Scientist: The target is a DUF6751 family protein from Eubacteriales, possibly a single domain of it: MFPHTITLYNYTKAGYNRTVLRGVLWEDTKAKNVNKSGSAAVDSVRVFIPFDVDSGDAVYKLPADYQIAPAGSWTMQTKPKDFIVKGECSFAPVPGGSISELTQNYDALSITSVTTCDFGSLQHWEVGGK

The binder is a nanobody, numbered sequentially like the target rather than by an antibody scheme, and it starts as: EVQLVESGGRLVRTGGSLRLSCAASGFTISDYHMGWFRQAPGKEREVVAAILGIRGFPWHADFVKGRFTISRDNAKNTVYLQMNSLKPEDTAVYYCAARSHYSTSSDDIYWGQGTQVTVSS

Folding the sequences together gives this model.
Amino acid sequence: MFPHTITLYNYTKAGYNRTVLRGVLWEDTKAKNVNKSGSAAVDSVRVFIPFDVDSGDAVYKLPADYQIAPAGSWTMQTKPKDFIVKGECSFAPVPGGSISELTQNYDALSITSVTTCDFGSLQHWEVGGK
Amino acid sequence: EVQLVESGGRLVRTGGSLRLSCAASGFTISDYHMGWFRQAPGKEREVVAAILGIRGFPWHADFVKGRFTISRDNAKNTVYLQMNSLKPEDTAVYYCAARSHYSTSSDDIYWGQGTQVTVSS
Repeated sequence: MFPHTITLYNYTKAGYNRTVLRGVLWEDTKAKNVNKSGSAAVDSVRVFIPFDVDSGDAVYKLPADYQIAPAGSWTMQTKPKDFIVKGECSFAPVPGGSISELTQNYDALSITSVTTCDFGSLQHWEVGGK
Repeated sequence: EVQLVESGGRLVRTGGSLRLSCAASGFTISDYHMGWFRQAPGKEREVVAAILGIRGFPWHADFVKGRFTISRDNAKNTVYLQMNSLKPEDTAVYYCAARSHYSTSSDDIYWGQGTQVTVSS
């Protein structure tokens, strides 16, 4: 089990869904140098999220399925802009409420990259944020 | 040139211990996700343990947790798998693997040649 928790905020047309993901690896990246394959951007954070992460009662959906039926669900996507917070963040989005309260009052990072990784039977997302 | 060379596989009795080594050359292991996989005859290759991220977080599959320990020695550019309390079902070819820590869609896993571990009853 990975040791960290994050709080994920996924966009919906009616606001944001909040999901706590337990069993992730949060890694602050201090510098550039991980772009060995020629990719450009360096995120300030990388999160390893196993496919079997503990998401409580919420159900993972692929981005296309999430966008159709987001209730009780979460996804990993770069569009629309979603946010993550290290730990279990207390901010609770309200219907029609502004996400700016999250970004102004909490240490929220926007998700900038999502890579699906298959390291044999260890399947996970590598999620970048800044 | 990227190379991974496993060593240490042999025949051991049930309950025994064994340490596998994977010497890497052509790259720095702290820049890669490093892992140990195994493949028994007639089964799919499966991850046993991995060292993830720049800080090298160790991860172990549930079926080996408490018995196997992955570690690395960056000065020797070497990854280890300490295997304790071995069981006959641990019999397999064990492979060292490396994947770029930061990859594009075209990146592949580099594999070693494998080392045979056989656990007798």

What is the site like?

Colleague: Every structure and binding effect here is computed, and none is measured in a laboratory. The target offers hydrophobic side chains, Phe2, Leu25, Phe48, Phe119 and Leu122, among charged ones, including Glu27, Lys32, Arg46 and Glu126. The nanobody meets this surface with all three CDR loops and part of its framework.

Scientist: What does Ile54Leu + Arg55Glu + Asp107Tyr do? In CDR2, Ile54 and Arg55 make backbone hydrogen bonds to target Glu27, which Ile54 also rests against. Asp107 in CDR3 has no stable contact.

Colleague: The design scores above the start and becomes the current lead. The pose shifts, but both backbone bonds survive. Leu54 lies against target Thr29 and Lys32, Glu55 forms a salt bridge with that lysine, and Tyr107 grazes target Asp118. An acid plausibly suits the lysine better than arginine does, though no single substitution can take the credit.

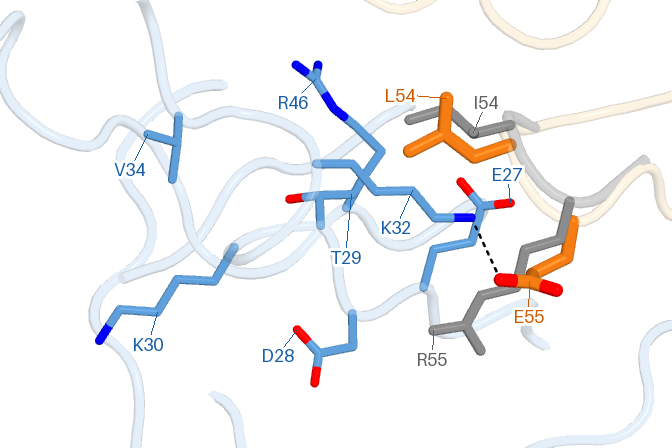
Ile54Leu and Arg55Glu, with old side chains in gray, new ones in orange, and target residues including Glu27, Thr29 and Lys32 in blue. Dashes in these pictures mark polar contacts in a single prediction; the text follows the consensus of the predictions, so the two can differ.

Scientist: And His33Asp + Arg99Lys? His33 in CDR1 sits against target Phe48, while Arg99 in CDR3 now pairs with target Glu126.

Colleague: Predicted binding is greatly reduced. Lys99 keeps the salt bridge and touches target Phe119. Asp33 still meets the phenylalanine but brings a negative charge near target Glu126. That repulsion may contribute, although the two effects cannot be separated here.

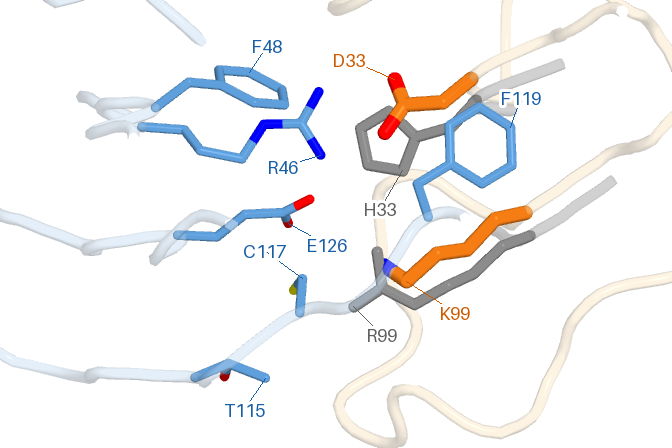
His33Asp and Arg99Lys, with target Phe48, Phe119 and Glu126.

Scientist: Leu52 in CDR2 contacts target Phe2. What about Leu52Tyr?

Colleague: It ranks far lower. The prediction cannot place the nanobody reliably, so there are no new contacts to interpret. The ring may simply be too large for the space.

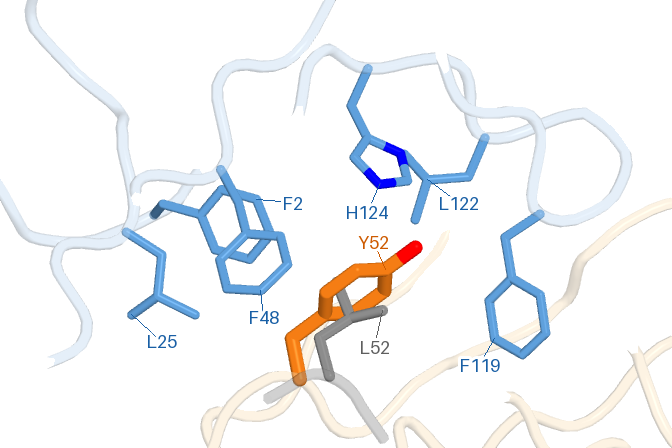
Leu52Tyr among target Phe2, Leu25, Phe48 and Leu122.

Scientist: How does His101Gln fare? This CDR3 histidine leans on target Arg46.

Colleague: It comes out behind in the prediction. Gln101 hydrogen-bonds to the arginine instead, and Leu54 loses touch with target Thr29. A flexible amide may be a poor replacement for the ring's packing.

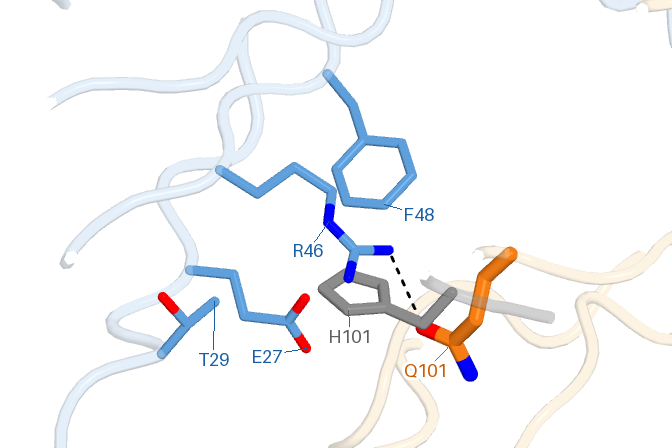
His101Gln near target Thr29 and Arg46.

Scientist: What of Leu52Ile, again replacing the leucine against target Phe2?

Colleague: It is predicted to be tolerated, about level with the current lead, which keeps leucine. Ile52 reaches target Phe2, Leu25, Phe48 and Leu122. The wider contact brings no advantage, which suggests that either aliphatic side chain fills the space adequately.

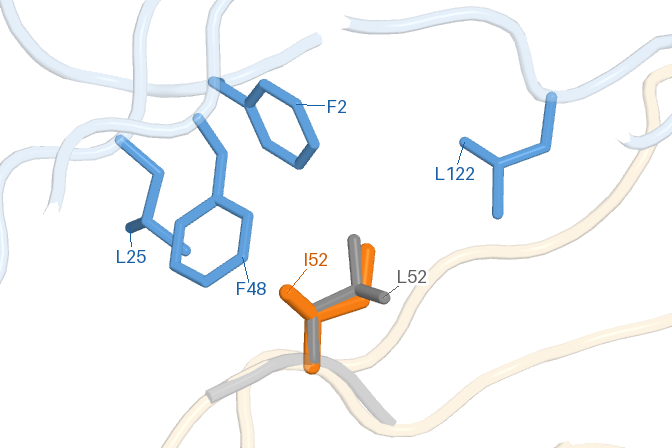
Leu52Ile with target Phe2, Leu25, Phe48 and Leu122.

Scientist: Leu54 lies on target Thr29 and Lys32, with a backbone bond to target Glu27. What happens with Leu54Asn?

Colleague: The design scores below the current lead. Asn54 holds the backbone bond but gives up both packing contacts. Leucine probably covers the threonine methyl group and the lysine's hydrocarbon stem better than a polar amide can.

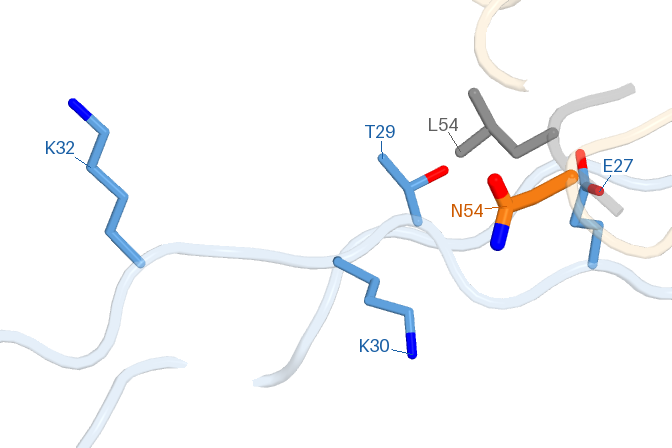
Leu54Asn beside target Glu27, Thr29 and Lys32.

Scientist: And Pro58Leu + Tyr107Asp? Pro58 in CDR2 has no lasting contact, and Tyr107 only brushes target Asp118.

Colleague: The pair ranks lower. Neither new residue engages the target, and His101 comes away from target Arg46. The cost could lie in losing proline's rigidity, in putting an acid near the target's aspartate, or both.

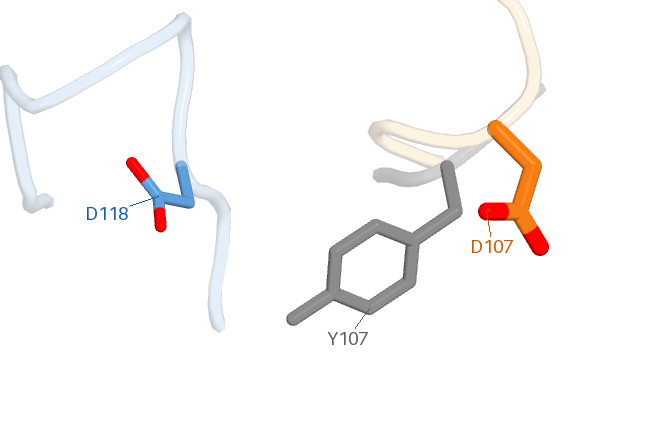
Tyr107Asp with target Asp118.

Scientist: What about His33Tyr + Phe57Tyr + His101Ile? The histidines touch target Phe48 and Arg46 respectively, and Phe57 in CDR2 covers target Phe2, Pro3 and Leu25.

Colleague: Predicted binding is essentially unchanged, so the current lead stays. Tyr33 keeps its packing and hydrogen-bonds to target Arg46, Tyr57 covers the same patch, and Ile101 makes a backbone bond to that arginine. Each substitution might be neutral, or gains and losses might cancel.

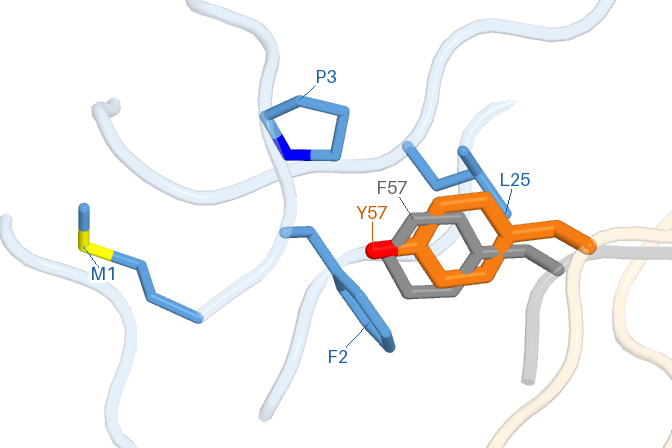
Phe57Tyr with target Met1, Phe2, Pro3 and Leu25.

Scientist: How about His33Asn + Leu54Asn + Ser106Trp? His33 meets target Phe48, and Leu54 meets target Thr29 and Lys32. Ser106 in CDR3 bonds to the backbone of target Thr116 and touches target Cys117.

Colleague: This combination is predicted to be damaging. Asn33 keeps its packing and bonds to target Glu126, but Asn54 retains only its backbone bond, and Trp106 merely skims target Thr116. Leu54Asn is unfavorable alone and could account for the decline, leaving the other two hard to judge.

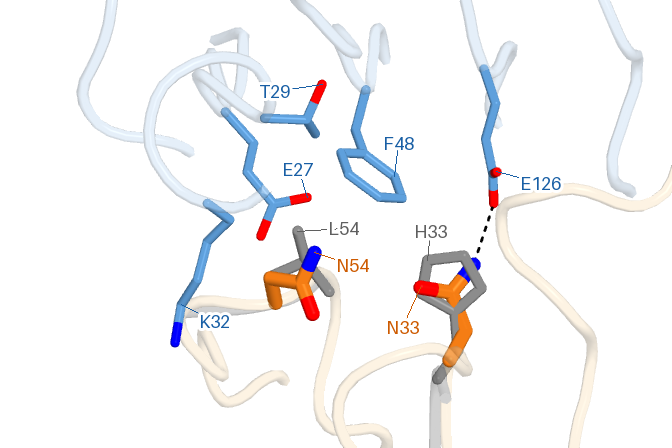
Leu54Asn and His33Asn, with target Thr29, Lys32, Phe48 and Glu126.

Scientist: Glu55 pairs with target Lys32 and bonds through its backbone to target Glu27. What does Glu55Asp do?

Colleague: Predicted binding is reduced. Both interactions persist, but the shorter side chain holds its charge close to target Glu27, and His101 loses its packing against target Arg46. Glutamate's extra reach may let the interface settle more comfortably.

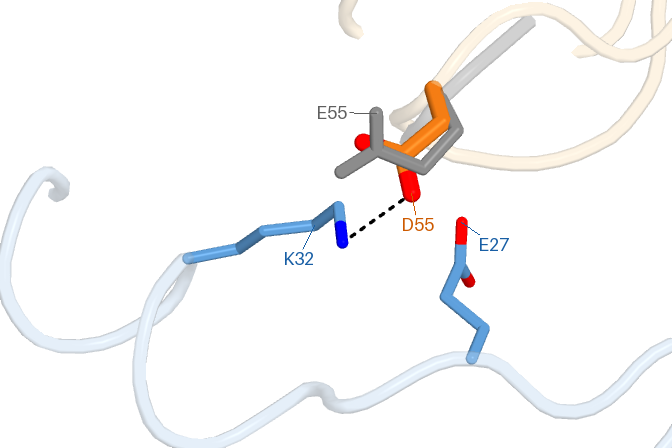
Glu55Asp with target Glu27 and Lys32.

Scientist: And His33Tyr alone, where the histidine rests on target Phe48?

Colleague: It comes out ahead in the prediction and becomes the current lead. Tyr33 keeps that contact and adds a hydrogen bond to target Arg46, so a ring tipped with a hydroxyl seems to suit both neighbors. Tyr107 also gains a bond to the backbone of target Asp118 and settles on target Phe119. These gains apparently outweigh Leu54 leaving target Thr29 and Glu55 approaching the like charge of target Glu27.

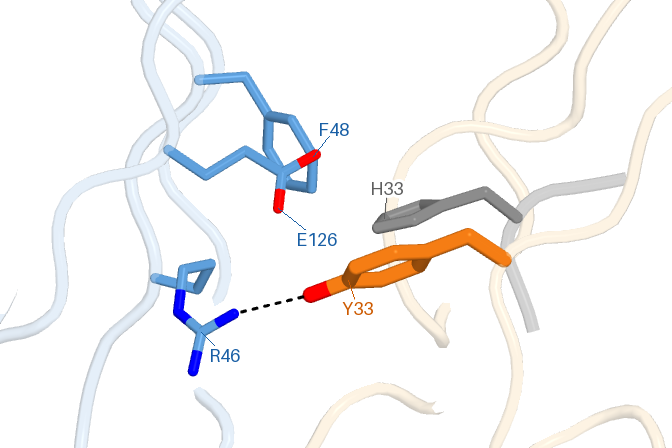
His33Tyr with target Arg46, Phe48 and Glu126.

Scientist: What about Arg99Lys alone? The arginine forms a salt bridge with target Glu126.

Colleague: It scores far below the current lead. Lys99 preserves the bridge, yet Tyr33 loses its bond to target Arg46. Charge alone seems insufficient: arginine's flat guanidinium group offers several hydrogen bond donors and may organize this region in a way lysine cannot.

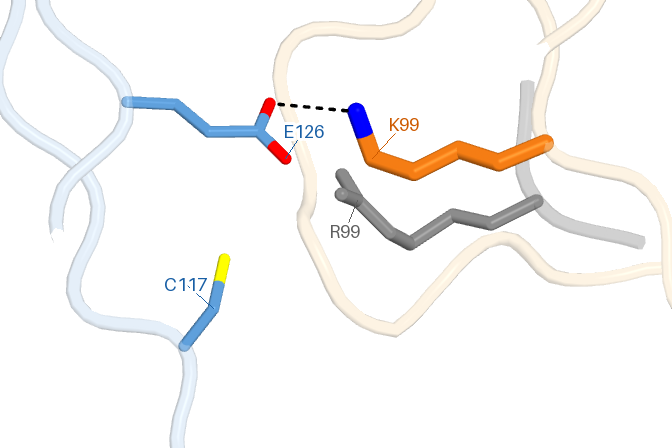
Arg99Lys near target Cys117 and Glu126.

Scientist: How does Tyr102Phe + Ser106Ala fare? In CDR3, Tyr102 bonds to target Asn33 and lies on target Lys36. Ser106 bonds to the backbone of target Thr116 and touches target Cys117.

Colleague: Predicted binding is improved, and both substitutions enter the current lead. Phe102 stays on the lysine and Ala106 on the cysteine, while both hydrogen bonds disappear. The contacts do not explain the gain. Perhaps those bonds fail to repay the cost of taking the hydroxyls out of water.

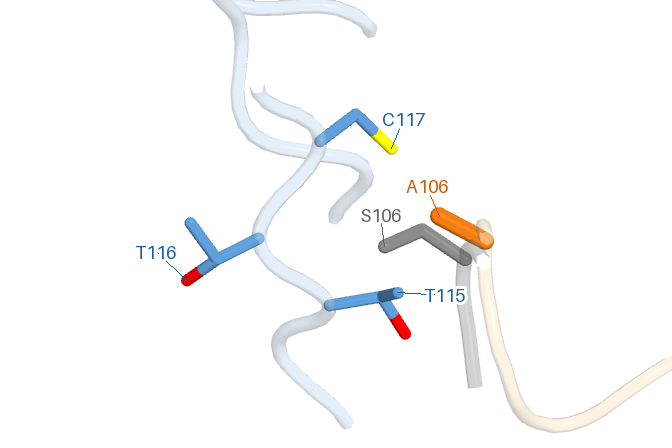
Ser106Ala beside target Thr115, Thr116 and Cys117.

Scientist: And Ser30Leu + Arg99Leu + Phe102Ile? Ser30 in CDR1 makes a backbone bond to target Lys32, Arg99 pairs with target Glu126, and Phe102 touches target Lys36.

Colleague: The design falls far behind in the prediction. Leu30 scarcely reaches its lysine, Ile102 has no stable partner, and Leu99 trades the salt bridge for contact with target Phe119. Tyr33 again loses its bond to target Arg46. Removing Arg99 is a likely cause, though all three positions give something up.

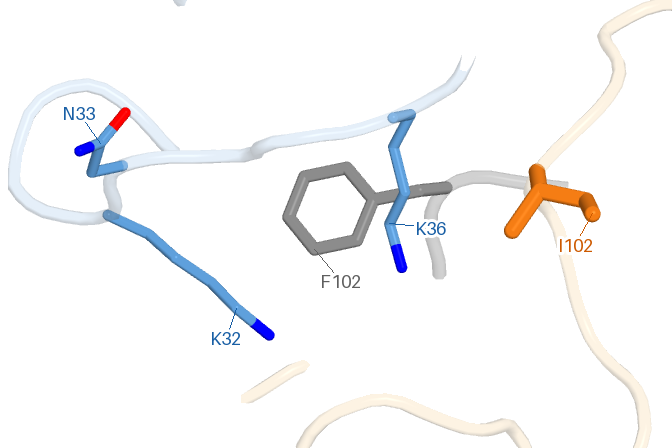
Phe102Ile with target Lys32, Asn33 and Lys36.

Scientist: Tyr33 bonds to target Arg46 and rests on target Phe48. What happens with Tyr33Arg?

Colleague: It is predicted to be severely damaging. Arg33 gains a salt bridge with target Glu126, but loses the tyrosine's contacts and puts positive charge beside target Arg46. His101 also loses interactions with target Thr29, Asn33 and Arg46. Repulsion and a disturbed CDR3 probably outweigh the new bridge.

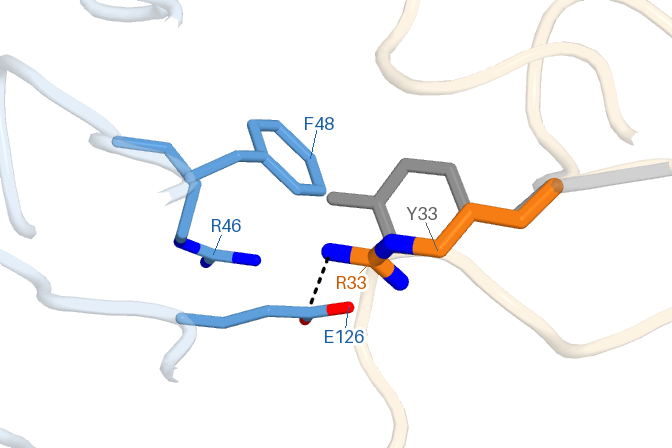
Tyr33Arg among target Arg46, Phe48 and Glu126.

Scientist: What about Ser30Trp + Tyr33His + Trp59Val? Ser30 bonds to target Lys32, Tyr33 engages target Arg46 and Phe48, and Trp59 in CDR2 covers target Ser121 and Leu122.

Colleague: That design ranks much lower. Trp30 finds no steady partner, His33 keeps the phenylalanine contact but bonds to target Glu126 instead of the arginine, and Val59 touches target Phe2 and Leu122. Undoing the favorable tyrosine probably explains part of the drop, and the size changes at 30 and 59 may add to it.

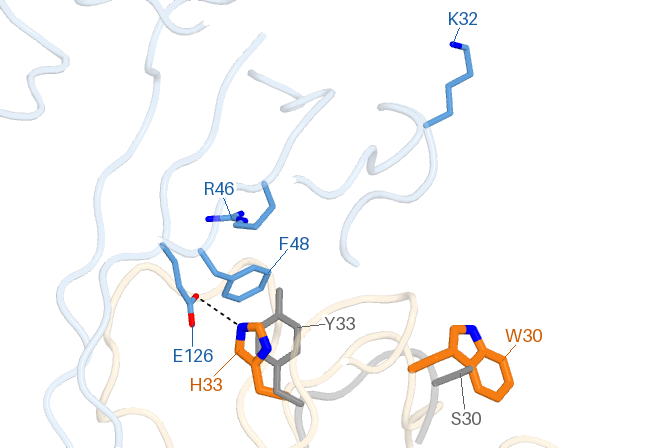
Tyr33His and Ser30Trp, with target Lys32, Arg46, Phe48 and Glu126.

Scientist: And Tyr107Ser? The tyrosine bonds to the backbone of target Asp118 and lies against target Phe119.

Colleague: It scores below the current lead. Ser107 makes neither contact, presumably because it is too short to deliver its hydroxyl and has no ring to lay on the phenylalanine.

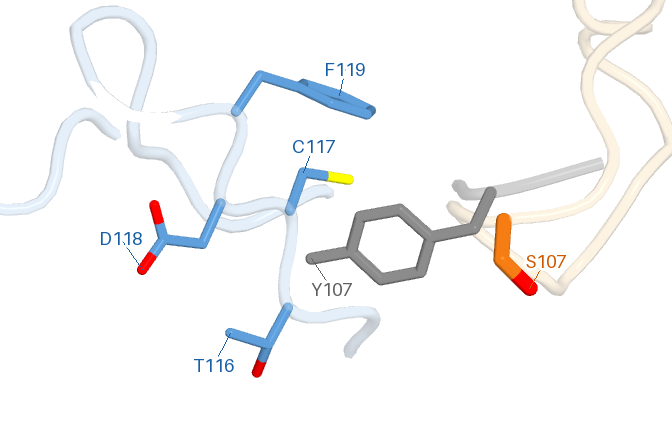
Tyr107Ser with target Asp118 and Phe119.

Scientist: How does Glu55Arg + Arg99Lys + Ala106Ser do? Glu55 touches target Glu27 and makes a backbone bond to it, Arg99 pairs with target Glu126, and Ala106 sits on target Cys117.

Colleague: Predicted binding is sharply reduced. Arg55 keeps the backbone bond and Lys99 the bridge, but Ser106 has no stable contact. His101 parts from target Thr29 and Asn33, and Phe102 from target Lys36. Arg99Lys is very costly alone, so this says little about the other two.

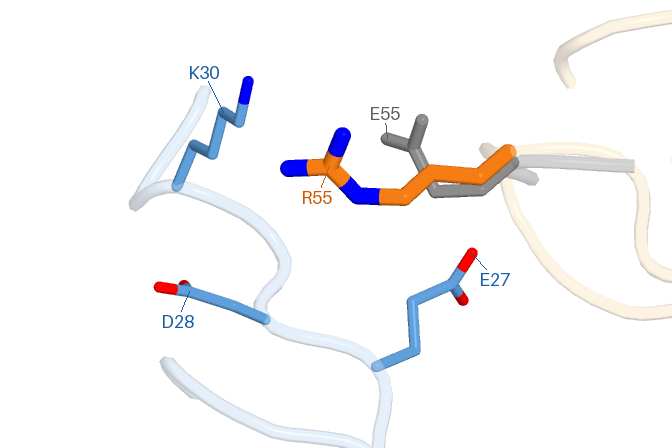
Glu55Arg near target Glu27, Asp28 and Lys30.

Scientist: Which design is best overall?

Colleague: The one carrying His33Tyr + Ile54Leu + Arg55Glu + Tyr102Phe + Ser106Ala + Asp107Tyr. It ranks far higher than the start, and its interface is predicted with confidence. Its sequence is: EVQLVESGGRLVRTGGSLRLSCAASGFTISDYYMGWFRQAPGKEREVVAAILGLEGFPWHADFVKGRFTISRDNAKNTVYLQMNSLKPEDTAVYYCAARSHFSTSAYDIYWGQGTQVTVSS

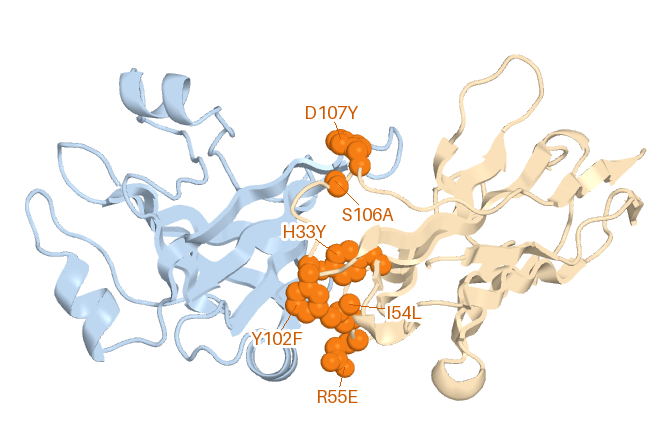
The whole final complex, with the target in pale blue, the binder in pale orange and side chains that differ from the start as orange spheres.

Scientist: So what does this target want from a binder?

Colleague: The predictions favor a precise polar center: Arg99 paired with target Glu126, Tyr33 spanning target Arg46 and Phe48, and His101 also engaging that arginine. Around it they favor hydrophobic cover. A medium aliphatic residue at 52, with the rings of Phe57 and Trp59, meets the patch around target Phe2 and Leu122, while Tyr107 joins binder Phe37, Val47 and Ile109 around target Phe119.

Where CDR2 makes backbone bonds to target Glu27, they prefer leucine to asparagine at 54 and glutamate to aspartate at 55. Phe102 and Ala106 are favored as a pair, against target Lys36 and Cys117.

They argue against tyrosine at 52, arginine at 33, glutamine at 101, a short polar residue at 107, and replacing Arg99 even with lysine. An added hydrogen bond or salt bridge is not enough by itself, and seems most useful when the existing packing survives.